# Reshaping a nanobody against dihydrofolate reductase

The starting design is a 123-residue nanobody whose CDR loops rest on loops and helices of its target, dihydrofolate reductase from Eubacteriales.

Target sequence: MLSIIVAIAKNNVIGNDNKLIWHISEDLKRFKEITSGKTIVMGRKTFESLPGVLPNRKHIILTRDKNFKVNSECVEIIYDFDELLNKYKNSDDEVFIIGGGEIYKQLLPYSNKLYLTKINKDFDGDTYFPQINYNDFKIDYESDVITDEKSGLEYKFINLSRLS

Starting binder: QVQLVESGGGLVQAGGSLRLSCAASGRGAGNVAIAWFRQAPGKEREFVAAVTTYGSTNYADSVKGRFTISRDNAKNTVFLQMNSLKPEDTAVYYCAAEKWFGLQDNEDWYDYWGQGTQVTVSS

A model of the two together, with the target as the first chain:
């Protein structure tokens, strides 16, 4: 099944110039815990902006560029959007979409679970998360409001499941 | 576990060039983003440039067009070529590494730090 994990500002911004625009230690811990030992799906630009391959994860890069290659045992490239859906949409394996903005937009209609971090502040940015139709989802978990000690940012974690 | 050693600092005349090196070693050194930060006396540490193992880069606006970050993955070494140096570039330059989200200009993302190398640009 396809799941999304993402942190979203109050004004729906998710990034600026291919980088995150906030630092929340508990959000990083949540990302590590949720995706540990799992498969993560991303666009080519997101992959190239990672430090290298992430520990203890299988990486799927979704790109139409047939010339794009990566020589790593923990990386698979999928060149066809329908190939990704056929393999993972109805699979028992949970696969996490981690961005960027175009990949979120393409895969949101097919995603069964959303793992959201909602940040209660507007940010200037160039990349936005697509609009969520919340009528399509139920709330599985919603945290209290949490304050990040270093930044003073208020946020909460929200997990959603798609209604069948 | 990642250890970073800077070299190449020194004294240079305005308009001159320097090349800094950052050698990374230890477990996971081949899978880190490496950035340069700098700190002038009495100022906060500021981002200069970053590079991933795949060659993606990020530059502070103040150094774009003058500085070039590059990487030799075989040696796990990152270089900062600094051209057209100005007195305002005088600082201690630190290399830093992080494993998760690459290209970050916020120092809080970086878990591993070198000891720094002094760059002094004279008028």
């Amino acid at each position: 099944m396809l799941s999304i994990i993402v942190a979203i500002a109050k004004n729906n911004v998710i990034g600026n110039d291919n980088k995150l625009i906030w630092h929340i230690s508990e959000d990083l811990k949540r990302f590590k815990e949720i995706t540990s030992g799992k498969t993560i799906v991303m666009g080519r630009k997101t992959f190239e902006s990672l430090p290298g391959v992430l520990p203890n994860r299988k990486h799927i890069i979704l790109t139409r560029d047939k010339n794009f290659k990566v020589n790593s045992e923990c990386v698979e490239i999928i060149y066809d959007f329908d190939e990704l859906l056929n393999k993972y949409k109805n699979s028992d394996d949970e696969v996490f979409i981690i961005g960027g903005g175009e990949i979120y937009k393409q895969l949101l209609p097919y995603s069964n679970k959303l793992y959201l971090t909602k940040i209660n502040k507007d940010f200037d940015g160039d990349t936005y998360f697509p609009q969520i139709n919340y009528n399509d989802f139920k709330i599985d978990y919603e945290s209290d409001v949490i304050t990040d000690e270093k930044s003073g940012l208020e946020y909460k974690f929200i997990n959603l499941s798609r209604l069948s | 576990q990642v250890q970073l050693v800077e070299s190449g600092g020194g004294l240079v005349q305005a308009g001159g060039s320097l090349r800094l090196s950052c050698a990374a070693s230890g477990r996971g050194a081949g899978n880190v983003a490496i950035a340069w930060f700098r700190q002038a006396p009495g100022k906060e540490r500021e981002f200069v440039a970053a590079v991933t193992t795949y060659g993606s880069t990020n530059y502070a606006d103040s150094v774009k067009g003058r500085f070039t970050i590059s990487r030799d993955n075989a040696k796990n070494t990152v270089f900062l070529q600094m051209n057209s140096l100005k007195p305002e570039d005088t600082a201690v330059y630190y290399c830093a590494a992080e494993k998760w989200f690459g290209l970050q200009d916020n120092e809080d993302w970086y878990d591993y730090w070198g000891q720094g190398t002094q760059v002094t640009v004279s008028s």

All structures and changes in binding described here are computed, not measured. Numbering runs sequentially along each chain, without an antibody scheme.

The binder's CDR1 (N31, A33) and CDR2 (T52, T53, Y54, S56) meet the target stretch from F47 to V53, making hydrogen bonds to its backbone. In CDR3, W100, F101 and W109 cover a largely hydrophobic patch around target L20, L28 and L54, while D105 forms a salt bridge with target K19.

Each step places substitutions, always in the binder, into the best design so far and is judged against it.

## Step 1: S56→A, W109→F

Problem: S56 hydrogen-bonds to the backbone of target E48, and W109 lies against target L20, H23 and L28. What happens when both shrink?

Solution: Predicted affinity rises, and both substitutions are kept. F109 reaches the same target residues, suggesting that a single ring suffices. A56 gives up the hydrogen bond and W100 loses target L28, so the contacts do not explain the gain.

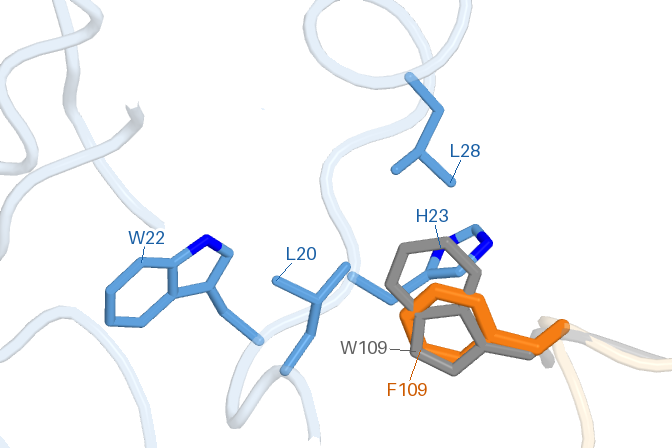
W109→F beside target L20, W22, H23 and L28, with the old side chain gray, the new one orange and the target's residues blue. These views use one predicted model apiece and draw its polar contacts as dashes; the text counts only contacts that most of the models share.

## Step 2: A33→M, E98→G

Problem: A33 sits against target P51, which E98 only grazes. How do methionine and glycine fare here?

Solution: The variant is expected to be a much weaker binder and is dropped. Both positions keep their relation to target P51, while N31 loses target G52. Methionine may crowd the proline, or glycine may loosen the base of CDR3.

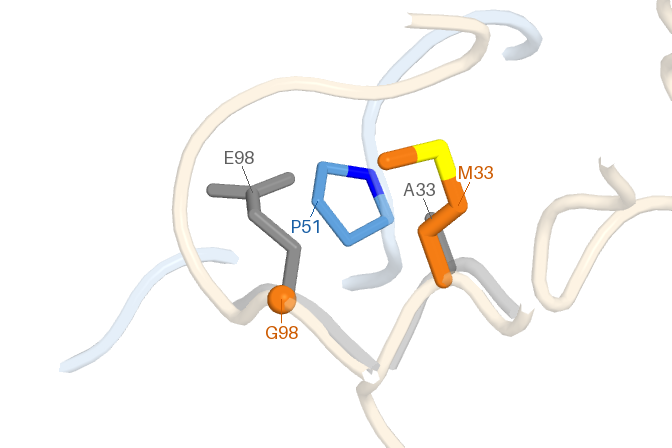
A33→M and E98→G around target P51.

## Step 3: N58→R, Q104→R, D105→F

Problem: N58 brushes target D17 and K19, Q104 hydrogen-bonds to the backbone of target L20, and D105 pairs with target K19. What do two arginines and a ring do?

Solution: Predicted affinity falls sharply, and the best design so far stands. The hydrogen bond and salt bridge vanish, and F105 finds no lasting contact. Removing an acid while adding positive charges probably suits the target's lysine poorly.

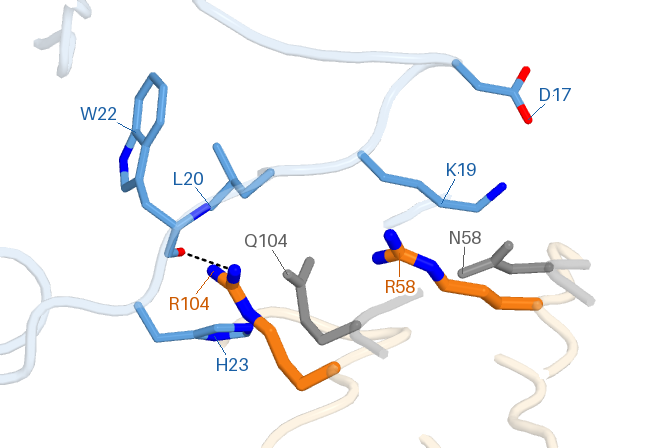
Q104→R and N58→R near target D17, K19, L20 and H23.

## Step 4: N31→R, N58→I, N106→Y

Problem: N31 touches target G52 and hydrogen-bonds to the backbone of target V53. N58 skims target D17 and K19, and N106 skims target H23. What follows from replacing all three asparagines?

Solution: A weaker binder is predicted, so none is kept. R31 rests on target V53 without the hydrogen bond, I58 remains marginal, and Y106 makes no stable contact. The lost bond is a plausible cost.

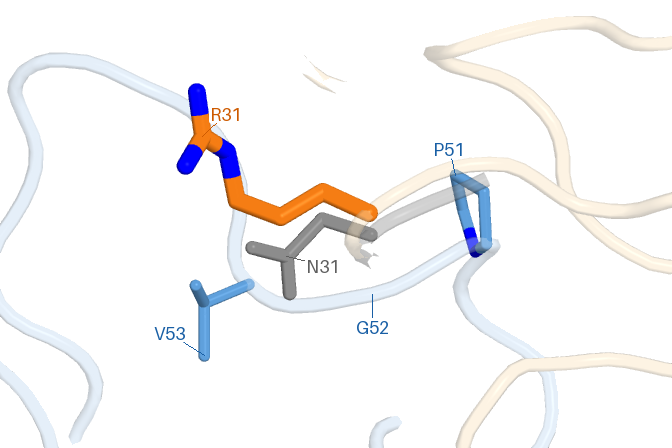
N31→R beside target P51, G52 and V53.

## Step 5: T52→F, F101→R, L103→Y

Problem: T52 hydrogen-bonds to the backbone of target E48 and nestles against S49, L50 and P51. F101 contacts target L20, L28, F31 and K32, and L103 touches target S49. How does the site take two new rings and a charge?

Solution: Predicted affinity falls steeply, and the variant is discarded. It cannot be placed reliably on the target, so explanations are tentative. F52 may be too bulky, and R101 would bring charge into mostly nonpolar surroundings.

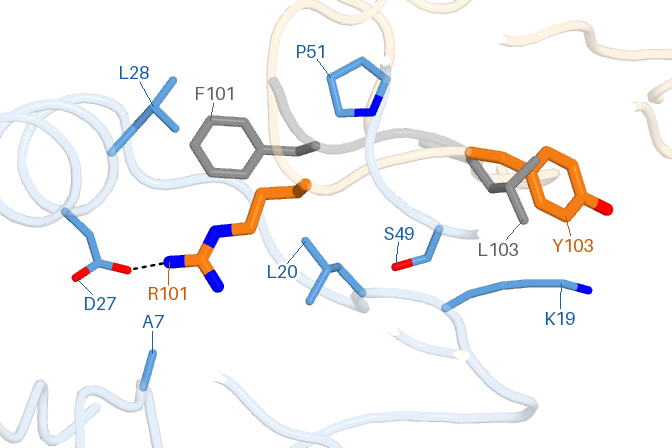
F101→R and L103→Y near target K19, L20, D27, L28 and S49.

## Step 6: T52→G, D108→H

Problem: T52 holds the backbone of target E48. D108 has a backbone hydrogen bond with target H23 and a salt bridge to target K150. What do glycine and histidine change?

Solution: This design is expected to bind far more weakly and is set aside. Those polar bonds disappear, and both new residues only skim the target. Glycine has neither threonine's hydroxyl nor its bulk, which probably matters, though H108 may share the cost.

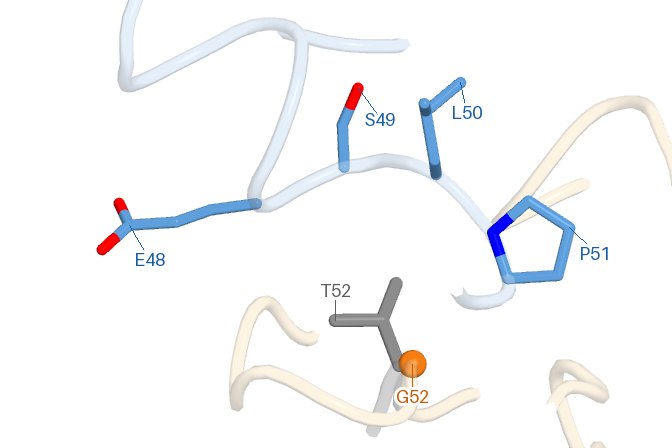
T52→G beside target E48, S49, L50 and P51.

## Step 7: E98→S, K99→R, D108→S

Problem: E98 grazes target P51, K99 grazes target P51 and L54, and D108 engages target H23 and K150. What comes of removing two acids and exchanging lysine for arginine?

Solution: The variant is expected to be a stronger binder and becomes the best design so far. R99 settles against target P55, S108 hydrogen-bonds to target H23, and W100 gains target L28 and L54. S98 stays peripheral. Closer packing may outweigh the lost salt bridge, but no single substitution can be credited.

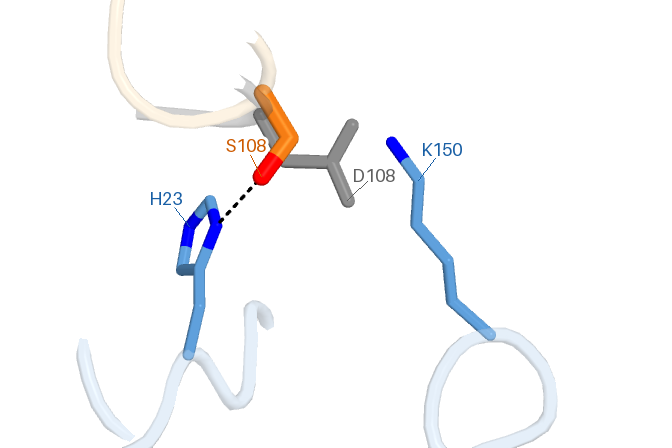
D108→S near target H23 and K150.

## Step 8: Y54→V, R99→Y

Problem: Y54 spans target F47, E48, G52 and V70, while R99 leans on target P55. What happens when one position loses a ring and the other gains one?

Solution: Predicted affinity falls a long way, and neither is kept. V54 reaches only target F47, and Y99 makes glancing contact. N31 and T52 also lose their hydrogen bonds to the target backbone, suggesting that the fit shifts beyond the substituted sites.

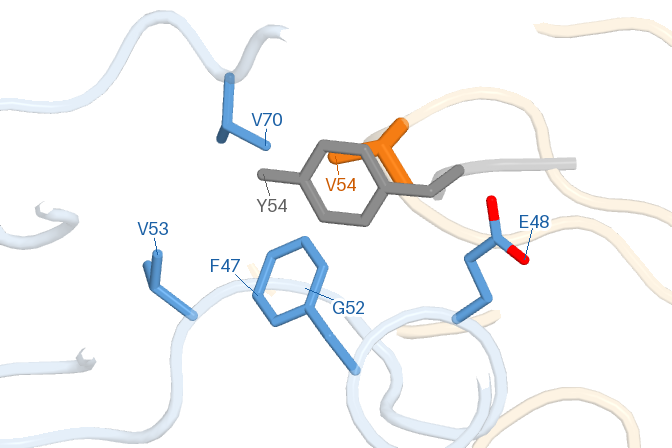
Y54→V among target F47, E48, G52, V53 and V70.

## Step 9: T52→Y, A56→T

Problem: T52 sits against target E48 through P51, and A56 lightly touches target E48 and S49. How do larger, hydroxyl-bearing side chains fare?

Solution: A far weaker binder is predicted, with no dependable bound arrangement, and it is dropped. Tyrosine's hydroxyl lies much farther out than threonine's, so it probably cannot make the same bond to target E48.

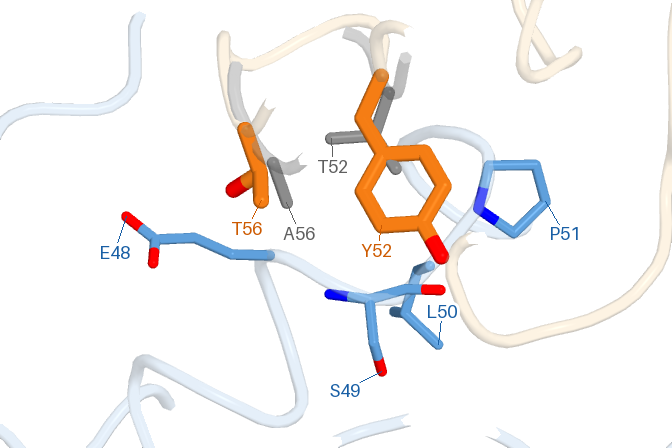
T52→Y and A56→T beside target E48, S49, L50 and P51.

## Step 10: N31→Y, T52→Y, F109→Y

Problem: N31 and T52 bond to the backbone of target V53 and E48, respectively, and F109 rests on target H23. What does a tyrosine in each CDR do?

Solution: Predicted affinity again falls sharply, leaving the best design so far unchanged. How the variant would sit is uncertain. Every ring tried at position 52 accompanies this result, which points to crowding there, although other substitutions are always present.

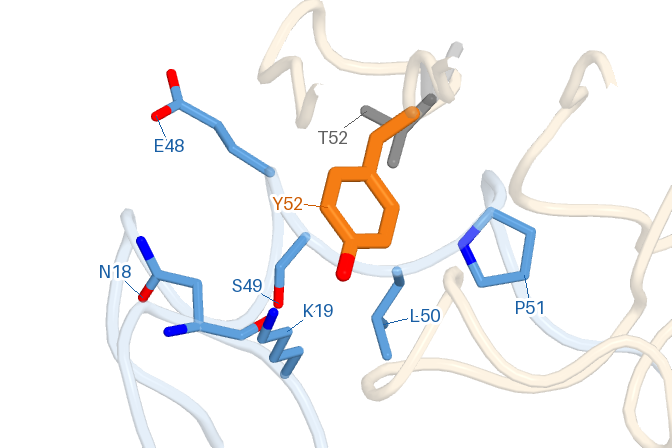
T52→Y, laid onto the earlier design's pose, near target K19, E48, S49, L50 and P51.

## Step 11: S98→L, W100→H

Problem: S98 hardly meets target P51, whereas W100 stretches across target L28, K32, L54, P55 and R57. What results from enlarging one and shrinking the other?

Solution: The design is expected to be a much weaker binder and is not kept. No convincing complex emerges. Histidine, smaller and more polar, probably cannot cover the surface that tryptophan does, and leucine may add crowding.

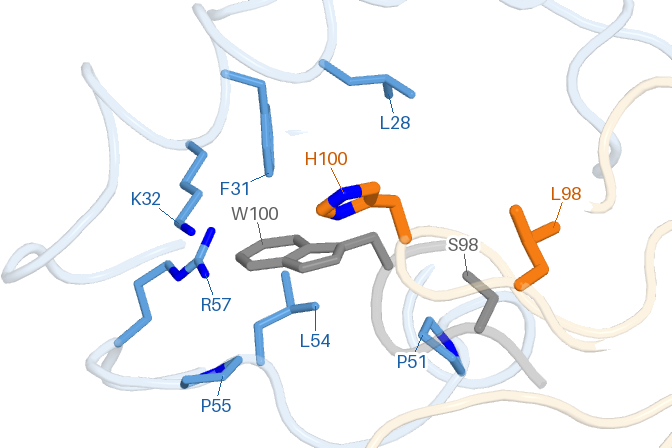
W100→H and S98→L near target L28, K32, P51, L54, P55 and R57.

## Step 12: N58→S, L103→F, F109→N

Problem: N58 brushes target K19, L103 touches target S49, and F109 lies on target H23. How do two small polar residues and a new ring compare?

Solution: Predicted affinity falls, and the variant is set aside. Yet S58 hydrogen-bonds to target K19, F103 adds contact with that lysine, and N109 hydrogen-bonds to target H23. Meanwhile S108 loses its bond to target H23, and N31 leaves target G52. Bonds that compete with water may not repay the loss of the ring at 109.

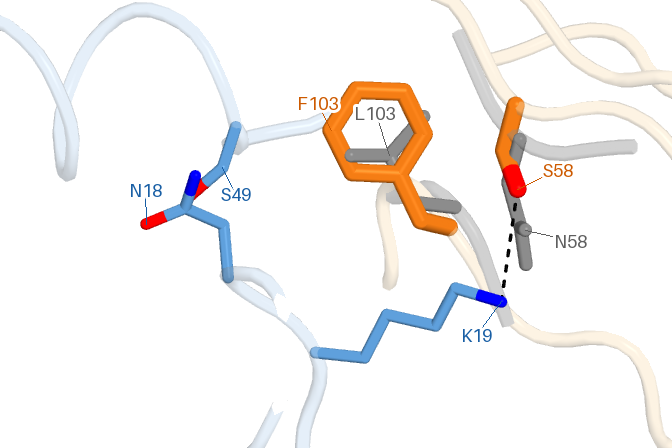
L103→F and N58→S near target N18, K19 and S49.

## Step 13: N58→E, R99→F, S108→E

Problem: N58 lies at the edge of target K19, R99 contacts target P55, and S108 hydrogen-bonds to target H23. What do two glutamates and a phenylalanine bring?

Solution: Weaker binding is expected, so these are dropped. E58 forms a salt bridge with target K19, and E108 keeps contact with target H23, but F99 only skims target P55. As in step 8, N31 and T52 lose their hydrogen bonds, hinting that a ring at 99 disturbs the fit.

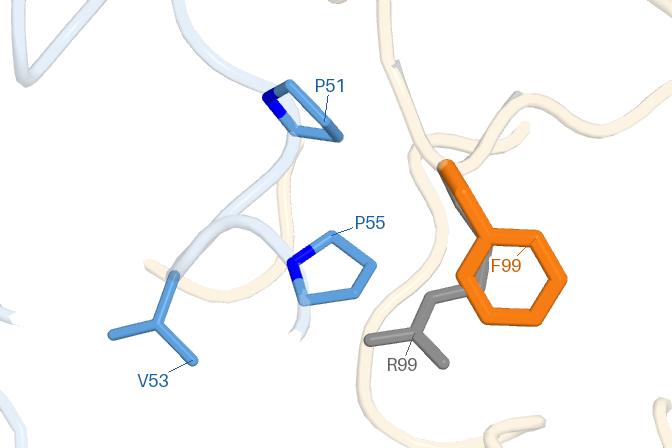
R99→F beside target P51, V53 and P55.

## Step 14: N31→L, Y54→R, F109→I

Problem: N31 bonds to target V53, Y54 covers target F47, E48, G52 and V70, and F109 meets target H23. How do two aliphatic residues and an arginine serve?

Solution: Predicted affinity falls heavily, and none is carried forward. The binder's placement is unreliable, so the cause stays open. Leucine cannot make asparagine's side-chain hydrogen bonds, and isoleucine offers target H23 no flat face.

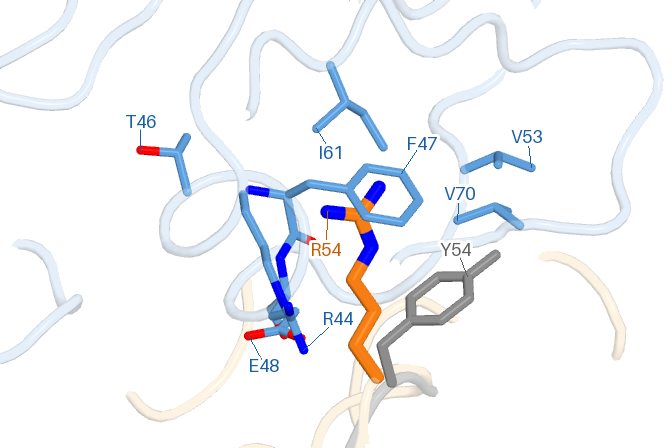
Y54→R, laid onto the earlier design's pose, near target R44, F47, E48, V53 and V70.

## Step 15: T53→Y, Y54→I, G102→L

Problem: T53 hydrogen-bonds to the backbone of target P51, Y54 lies over target F47 and its neighbours, and G102 grazes target S49 and P51. What does redistributing bulk here do?

Solution: The variant is expected to be a far weaker binder, lacks a trustworthy pose, and is discarded. Y53 and L102 may both crowd target P51, while isoleucine, like valine, may have too little reach at 54.

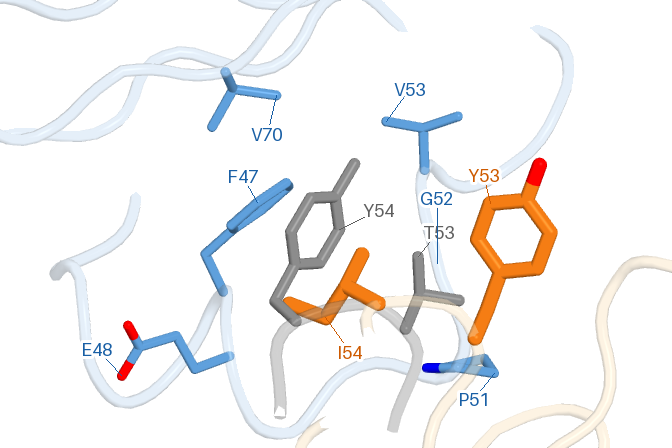
Y54→I and T53→Y near target F47, E48, P51, G52 and V70.

## Step 16: Y54→R, F101→V, S108→D

Problem: Y54 contacts target F47, E48, G52 and V70. F101 touches target L20, H23 and L28, and S108 hydrogen-bonds to target H23. What happens when two rings go and aspartate returns?

Solution: Predicted affinity rises, and all three are kept. R54 lies along target F47 and E48, V101 retains target L28, and D108 restores the salt bridge to target K150. T53 closes onto target P51 and G52, although D105 loses its salt bridge to target K19. Arginine's long chain may stand in for tyrosine, near a complementary acid. Y54→R also appears in step 14, so its effect may depend on its companions, or they may drive both outcomes.

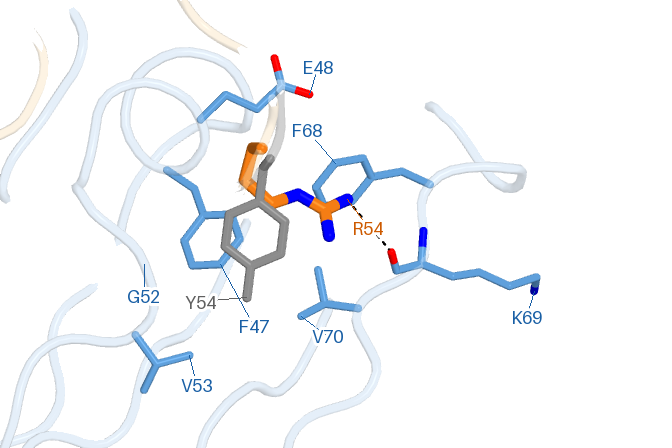
Y54→R among target F47, E48, G52, V53 and V70.

## The resulting design

The step 16 design is the best overall. It has a confidently modelled interface and is expected to be a much stronger binder than the start. It carries Y54→R, S56→A, E98→S, K99→R, F101→V and W109→F, with position 108 back at aspartate.

Final binder: QVQLVESGGGLVQAGGSLRLSCAASGRGAGNVAIAWFRQAPGKEREFVAAVTTRGATNYADSVKGRFTISRDNAKNTVFLQMNSLKPEDTAVYYCAASRWVGLQDNEDFYDYWGQGTQVTVSS

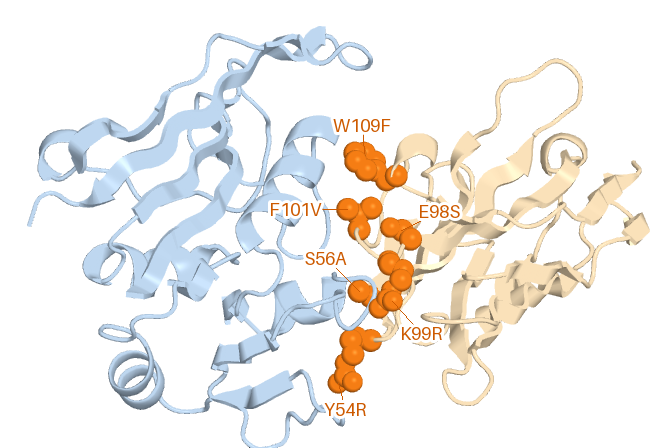
The whole final complex, with the target pale blue, the binder pale orange and side chains that differ from the start as orange spheres.

## What this target wants from a binder

Because substitutions come in groups, these preferences are inferences. The predictions favor compact polar residues along the target's E48 to V53 backbone: binder N31, T52 and T53 supply hydrogen bonds, with a small A33 beside target P51. Position 54 appears to need reach, from tyrosine or arginine, across target F47 and E48.

In CDR3, they favor a broad W100 over target L28, K32, P55 and R57, with R99 beside P55. Position 101 suits a nonpolar residue, for which valine can suffice, and 109 suits phenylalanine against target H23. Position 108 accepts aspartate for target K150 or serine for target H23.

The predictions disfavor rings or glycine at binder position 52, rings at 99, short branched residues at 54, and added positive charge near target K19. They also caution against accepting new hydrogen bonds or salt bridges at the rim when the grip on the target backbone loosens in return.